# Designing a nanobody against an ArnR1-like winged helix-turn-helix protein

The target is an ArnR1-like winged helix-turn-helix domain-containing protein from a Thermoprotei archaeon.

Target sequence: MKKRSAYDIYADVLKVVKALGYASITKISYGAELPVDRAKKAVNVLLRAGLLEKRVKGGRVFYTVTGRGLEYLEIYFKLKEYLKNVEKSTSNQY

Starting nanobody, numbered sequentially along the chain: QVQLVESGGGLVQAGGSLRLSCAASGRTSSIDVMAWFRQAPGKEREFVAAVGRFGIAVYADSVKGRFTISRDNAKNTVFLQMNSLKPEDTAVYYCAANVNPGSVRRPDGYDYWGQGTQVTVSS

Predicted starting complex, target first:
Amino acid sequence: MKKRSAYDIYADVLKVVKALGYASITKISYGAELPVDRAKKAVNVLLRAGLLEKRVKGGRVFYTVTGRGLEYLEIYFKLKEYLKNVEKSTSNQY
Amino acid sequence: QVQLVESGGGLVQAGGSLRLSCAASGRTSSIDVMAWFRQAPGKEREFVAAVGRFGIAVYADSVKGRFTISRDNAKNTVFLQMNSLKPEDTAVYYCAANVNPGSVRRPDGYDYWGQGTQVTVSS
């Protein structure tokens, strides 16, 4: 069983939204592998941090990535790159 | 303030390639996202591509796989490499930049705009 940090969850949400362009909470829940209530909590954090922006189209709510959300993903991928070999060794110990 | 100047537009045959450039000047250290939009006659300005400060790019579905956005922060310049051009790519292409957080894919997410460069793709 693989546990994600909050930072991993935020990155997964941002990746899903970036790939879709405009994503509903249902698409985020599915793509980031989160129960809907947890996806809503993550989205709320990202909205408050300015990493996502909320849009309403035809009465439906969608989310899209801001420029700060793009920066988050770049930094996140860089950090994961630095730890890539260590993470491989650790995962082999399970 | 930030000024944006596009270049590299022109006439090209369908299937051809073109590279647009946009140079930013002024208070460029505050620029976050740089982007390209386009506007065909009688149509609304539409999103083409954007790139963040650290190089992560976003594309409209209609240009994915054909266009590549890139950015040289040292020169405060964004580029749009356009391959496999189609007549429907014909438009005025606008460079945009923001300094405040905003939606990457919408024109209202951008604070500064260039005057545009014409791209014409003939059959």

All structures and outcomes below are a model's predictions, and none has been verified by measurement.

1. Does the Val58 to Tyr variant, in CDR2, bind less well than the starting nanobody, our first template? Yes, it is predicted to bind less well. Val58 rests against the target's Lys18 and Leu70, whereas the variant has no reliable docked position. A small branched side chain may fit here where an aromatic ring cannot.

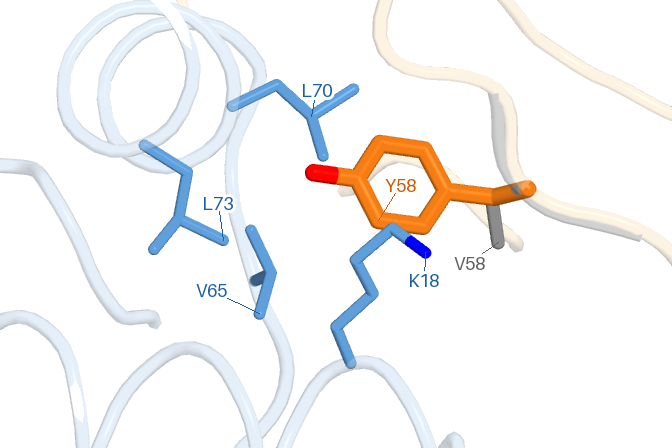
Val58 to Tyr, overlaid on the template's pose near target Lys18 and Leu70, with the old side chain gray, the new one orange and target residues blue. Dashes in these pictures mark polar contacts in a single prediction; only those that persist from model to model count as bonds in the text.

2. Do Val58 to Glu and, in CDR3, Ser103 to Lys compromise recognition of the target? Yes, predicted recognition suffers, and the model cannot place the variant with confidence. Glutamate would bring a charge next to the target's greasy Leu70, and lysine adds length where Ser103 makes a backbone hydrogen bond with target Glu53. Either mutation could be responsible.

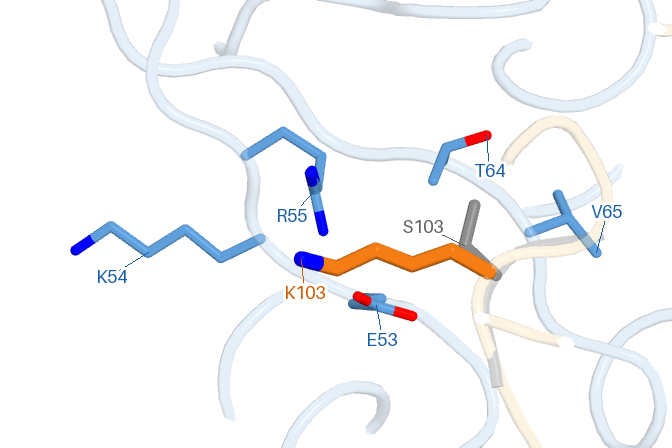
Ser103 to Lys, overlaid on the template's pose near target Glu53, Arg55 and Thr64.

3. Which way does Val33 to Tyr, in CDR1, shift affinity? Downward; predicted affinity drops. Val33 only grazes the target's Gly67, and with tyrosine no convincing complex forms. Light contact need not mean spare room, and the ring may crowd this helix of the target.

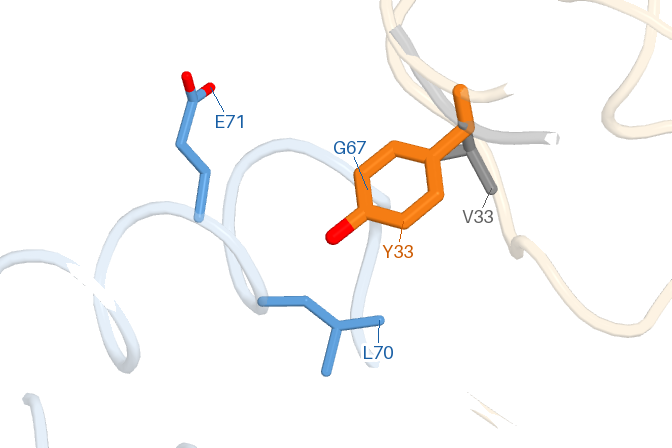
Val33 to Tyr, with target Gly67, Leu70 and Glu71.

4. Does a variant with Phe54 to Tyr in CDR2 and Arg106 to Tyr in CDR3 bind less well than the template? No, it is predicted to bind better, and it becomes the template. Tyr54 lies against the target's Glu71 and Glu74, just as phenylalanine did. Arg106 sat close to target Arg55, positive against positive, while Tyr106 keeps that contact without the repulsion and also reaches target Thr64. Nearby, the binder's Ser103 gains a hydrogen bond to Thr64 and its Arg105 leaves target Tyr22. Charge relief is a plausible reason, though this pair cannot separate the two mutations.

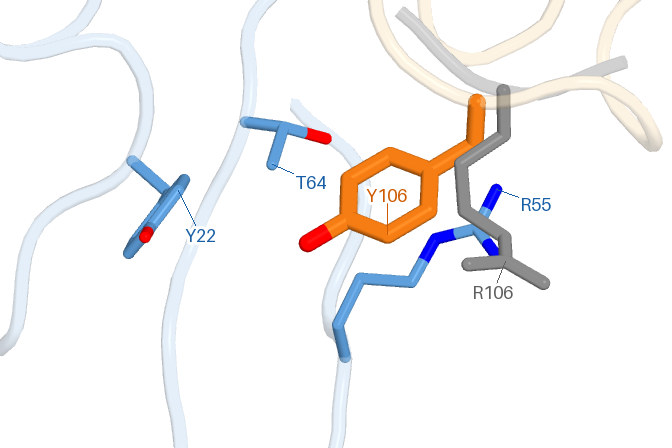
Arg106 to Tyr, with target Tyr22, Arg55 and Thr64.

5. Do Asp32 to Leu in CDR1 and Arg105 to Tyr in CDR3 compromise recognition? No, it is expected to stay about the same, so the template stands. Position 32 only brushes the target with either side chain. Arg105 hydrogen-bonds to the backbone of target Gly21; Tyr105 bonds to the Lys18 backbone instead and lies against Gly21 and Val65. The binder's Val33 gains contact with Gly67 while its Val58 loses Leu70, so the trade looks even.

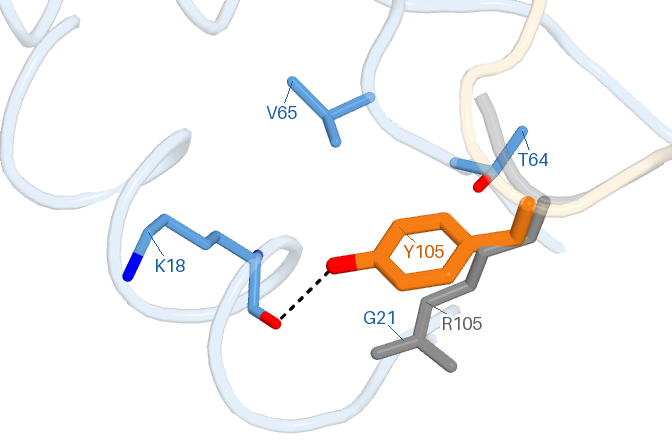
Arg105 to Tyr, with target Lys18, Gly21 and Val65.

6. In which direction does Val104 to Gln, in CDR3, move affinity? Downward; predicted affinity falls sharply. Val104 pairs backbone to backbone with the target's Val65, in a strand, and leans on Thr66. The variant has no dependable pose. Glutamine has the same backbone atoms, so the likely loss is valine's compact shape and its preference for an extended chain.

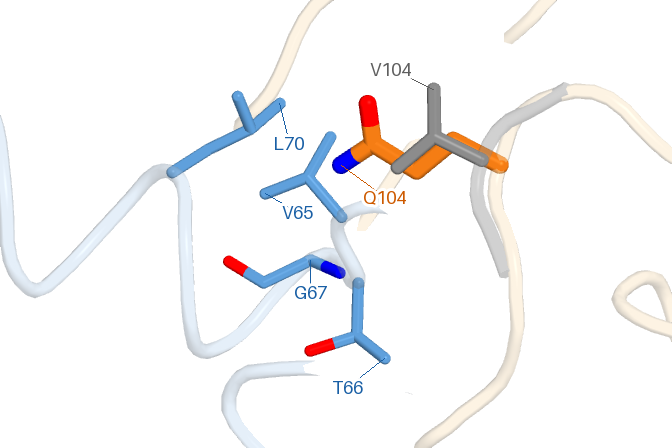
Val104 to Gln, overlaid on the template's pose near target Val65, Thr66 and Gly67.

7. Does the variant with Tyr106 to Leu and Asp108 to Arg, both in CDR3, bind less well than the template? Yes, far less well by prediction, with no trustworthy docking. In the template, Tyr106 covers the target's Arg55 and Thr64, and Asp108 forms a salt bridge with Arg55. Reversing that charge probably turns attraction into repulsion, although losing the ring may also matter.

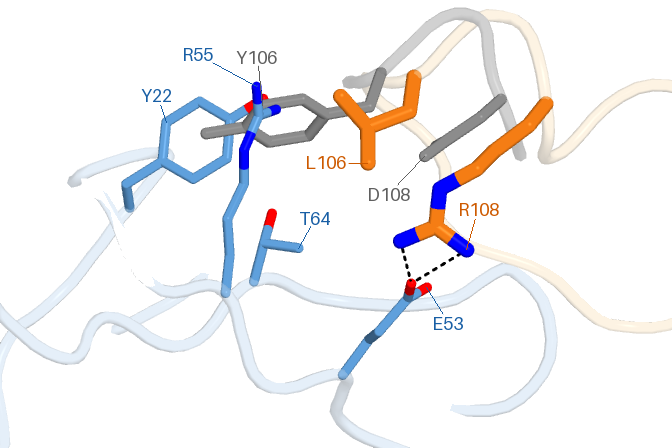
Tyr106 to Leu and Asp108 to Arg, with target Glu53, Arg55 and Thr64.

8. Does Arg105 to Tyr on its own compromise recognition? No, computed recognition is essentially unaffected, and the template stays. Tyrosine gives up the hydrogen bond to the target's Gly21 backbone but touches Gly21 and Thr64. The binder's Pro101 gains contact with Gly67, while Val58 loses Leu70, Ser103 its bond to Thr64, and Val104 its pairing with Val65. The contacts do not explain why these losses cost so little.

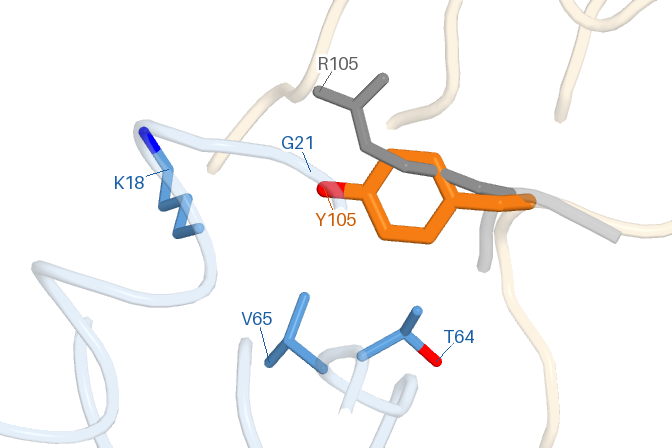
Arg105 to Tyr, with target Gly21, Thr64 and Val65.

9. Which way do Ile56 to His, in CDR2, and Val104 to Gln shift affinity? Downward; a large drop is expected, and the binder's placement becomes uncertain. Ile56 nestles against the target's Lys18, Leu73 and Glu74, where a polar ring might fit poorly. But Gln104 alone already causes a large drop, so histidine cannot be judged here.

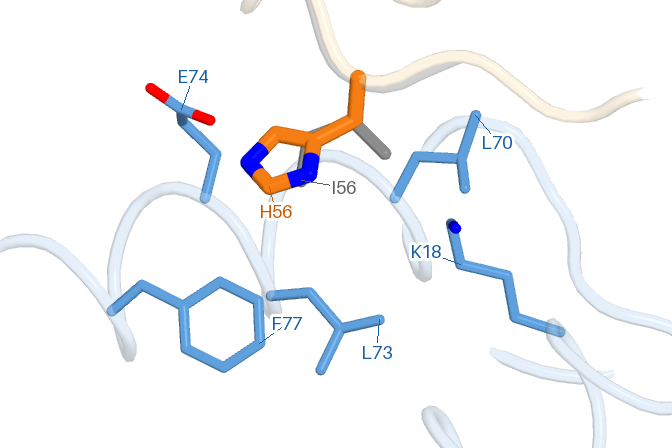
Ile56 to His, overlaid on the template's pose near target Lys18, Leu73 and Glu74.

10. Does the variant with Ile56 to Tyr and Ser103 to Arg bind less well than the template? Yes, it is predicted to bind much less well, and no clear pose emerges. Tyrosine may overfill isoleucine's place by target Leu73. Arginine removes the small hydroxyl side chain of Ser103, which sits against target Glu53 and bonds to Thr64. Both add bulk, and neither can be singled out.

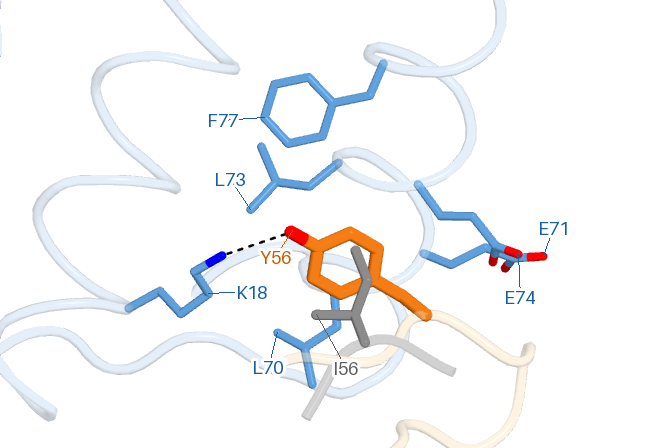
Ile56 to Tyr, with target Lys18, Leu73, Glu74 and Phe77.

11. Does Ile56 to Leu compromise recognition? No, predicted recognition improves greatly, and this variant becomes the template. Leucine keeps isoleucine's contacts with the target's Lys18, Leu73 and Glu74, adds Leu70 and Phe77, and makes a backbone hydrogen bond with Glu74. The binder's Arg105 also gains a bond to the Lys18 backbone. The two side chains are isomers, so the gain probably comes from shape: branching one carbon farther out seems to fill this largely hydrophobic patch better.

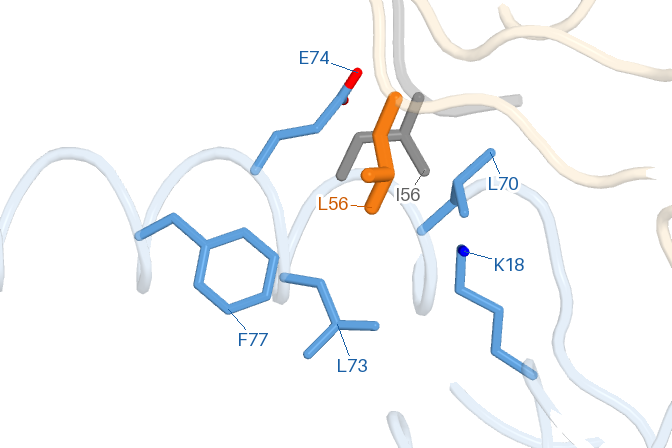
Ile56 to Leu, with target Lys18, Leu70, Leu73, Glu74 and Phe77.

12. How does Gly52 to Lys, in CDR2, shift affinity? Downward; computed affinity drops steeply. Glycine scarcely meets the target's Leu70 and Glu74. Lysine presses on both, forms a salt bridge with Glu71 and bonds to the Gly67 backbone, and the binder's framework Lys64 gains a bond to the backbone of target Ala19. Against that, Tyr54 loses Glu71 and Ser103 loses its bond to target Thr64. These contacts hardly account for such a drop, but a long side chain may strain a loop that needs glycine's small size.

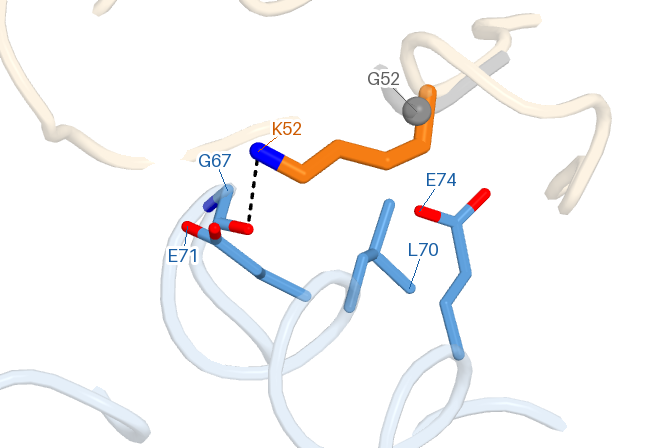
Gly52 to Lys, with target Gly67, Leu70, Glu71 and Glu74.

13. Does the Asn98 to Gln variant, in CDR3, bind less well than the template? No, it is modelled to bind better, and it takes over as the template. Asparagine has no lasting contact with the target, while glutamine hydrogen-bonds to the backbone of target Gly67. One extra carbon apparently brings the same amide within reach. The gain comes even though the binder's Pro101 loses its packing on Arg68 and Ser103 loses a hydrogen bond to Glu53.

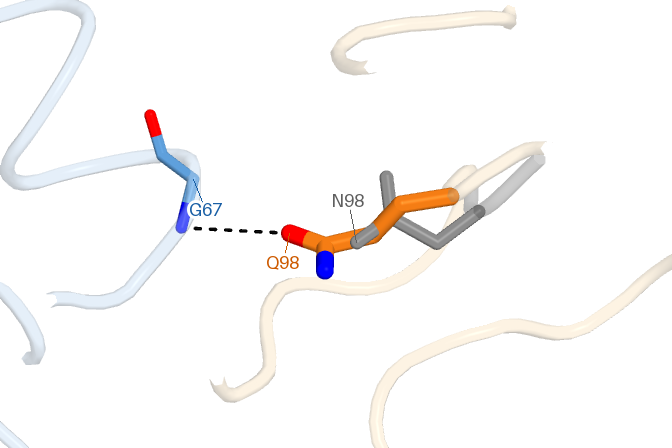
Asn98 to Gln, with target Gly67.

14. Does Ala57 to Tyr, in CDR2, compromise recognition? Yes, recognition is predicted to weaken. Both residues make the same backbone hydrogen bond with the target's Lys18, and the ring finds no new partner. The contacts leave the decline unexplained.

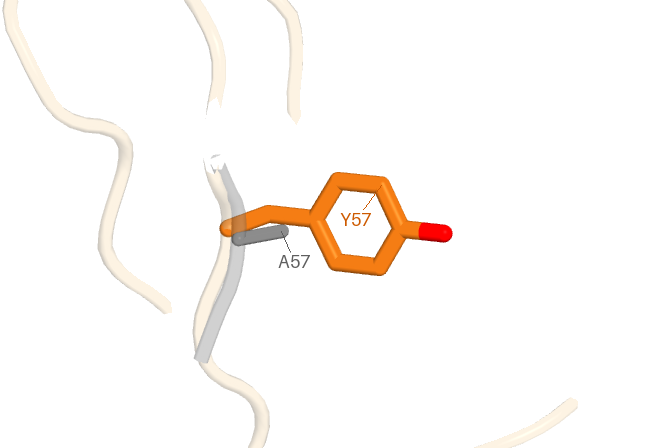
Ala57 to Tyr, with no target residue close enough to be drawn.

15. Which way does returning Tyr54 to Phe shift affinity? Neither way; predicted affinity is about unchanged, and tyrosine is kept. Phenylalanine loses contact with the target's Glu71 but retains the packing and backbone hydrogen bond with Glu74. The hydroxyl seems dispensable, which suggests that Tyr106 supplied the gain in variant 4.

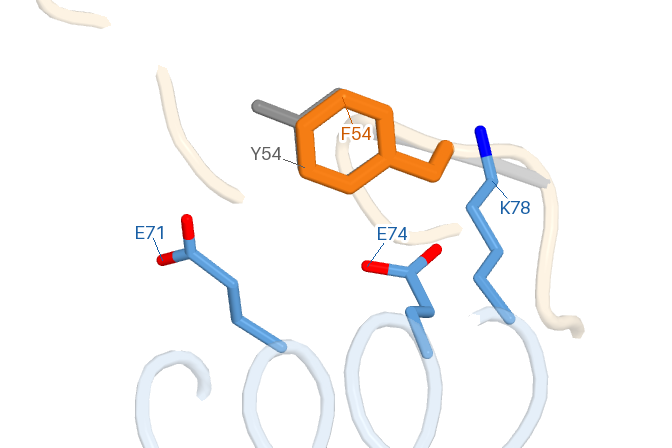
Tyr54 to Phe, with target Glu71, Glu74 and Lys78.

16. Does a variant with Tyr54 to Arg and, in CDR3, Pro101 to Glu bind less well than the template? No, it is expected to bind about as well, and the template is retained. Arg54 keeps the backbone bond with the target's Glu74, forms salt bridges with Glu71 and Glu74, and touches Ile75. Glu101 rests on target Gly50 and Arg68, where proline only skimmed Arg68. Exposed charges must compete with water, which may be why the additions bring no net gain.

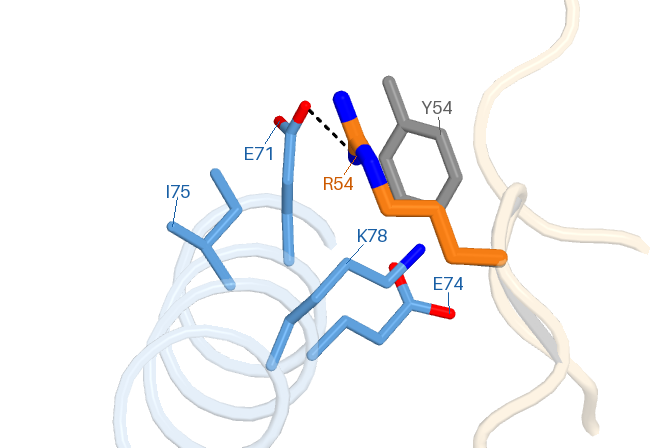
Tyr54 to Arg, with target Glu71, Glu74 and Ile75.

17. Does Tyr54 to Leu compromise recognition? No, predicted recognition holds about steady, and Tyr54 remains. Leucine drops the contact with the target's Glu71 but keeps the packing and backbone bond with Glu74, as every replacement for Tyr54 does. The binder's Pro101 regains Arg68, while Ser103 loses its bond to target Thr64. An aromatic ring appears optional at position 54.

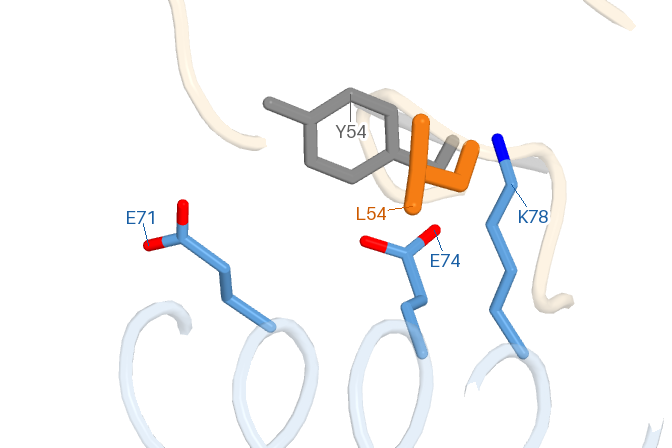
Tyr54 to Leu, with target Glu71, Glu74 and Lys78.

The best design overall is variant 13, which carries Phe54 to Tyr, Ile56 to Leu, Asn98 to Gln and Arg106 to Tyr. Its interface is confidently modelled, and it is predicted to bind far better than the starting nanobody.

Final sequence: QVQLVESGGGLVQAGGSLRLSCAASGRTSSIDVMAWFRQAPGKEREFVAAVGRYGLAVYADSVKGRFTISRDNAKNTVFLQMNSLKPEDTAVYYCAAQVNPGSVRYPDGYDYWGQGTQVTVSS

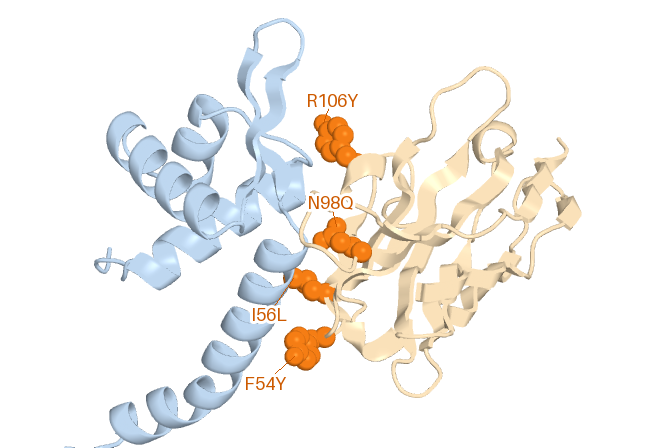
The final complex, with the target pale blue, the binder pale orange and the side chains that differ from the start as orange spheres.

So what does this target want from a binder? In CDR2, the predictions favor leucine at position 56, filling the patch formed by the target's Lys18, Leu70, Leu73, Glu74 and Phe77, with a compact valine at 58 beside it. Backbone hydrogen bonds from binder positions 54 to 56 hold target Glu74, and another from Ala57 holds Lys18.

In CDR3, they favor Val104 along the target's Val65, Gln98 reaching the Gly67 backbone, and a neutral Tyr106 and acidic Asp108 facing Arg55. Serine is the safer choice at 103, though its long, basic replacements appear only alongside other mutations. Binder positions 54 and 105 tolerate quite different side chains.

The predictions argue against tyrosine at binder positions 33, 57 and 58, lysine at 52, glutamine at 104 and, probably, positive charge opposite the target's Arg55. They favor small adjustments of shape and reach over added bulk, even when the bulk makes new contacts.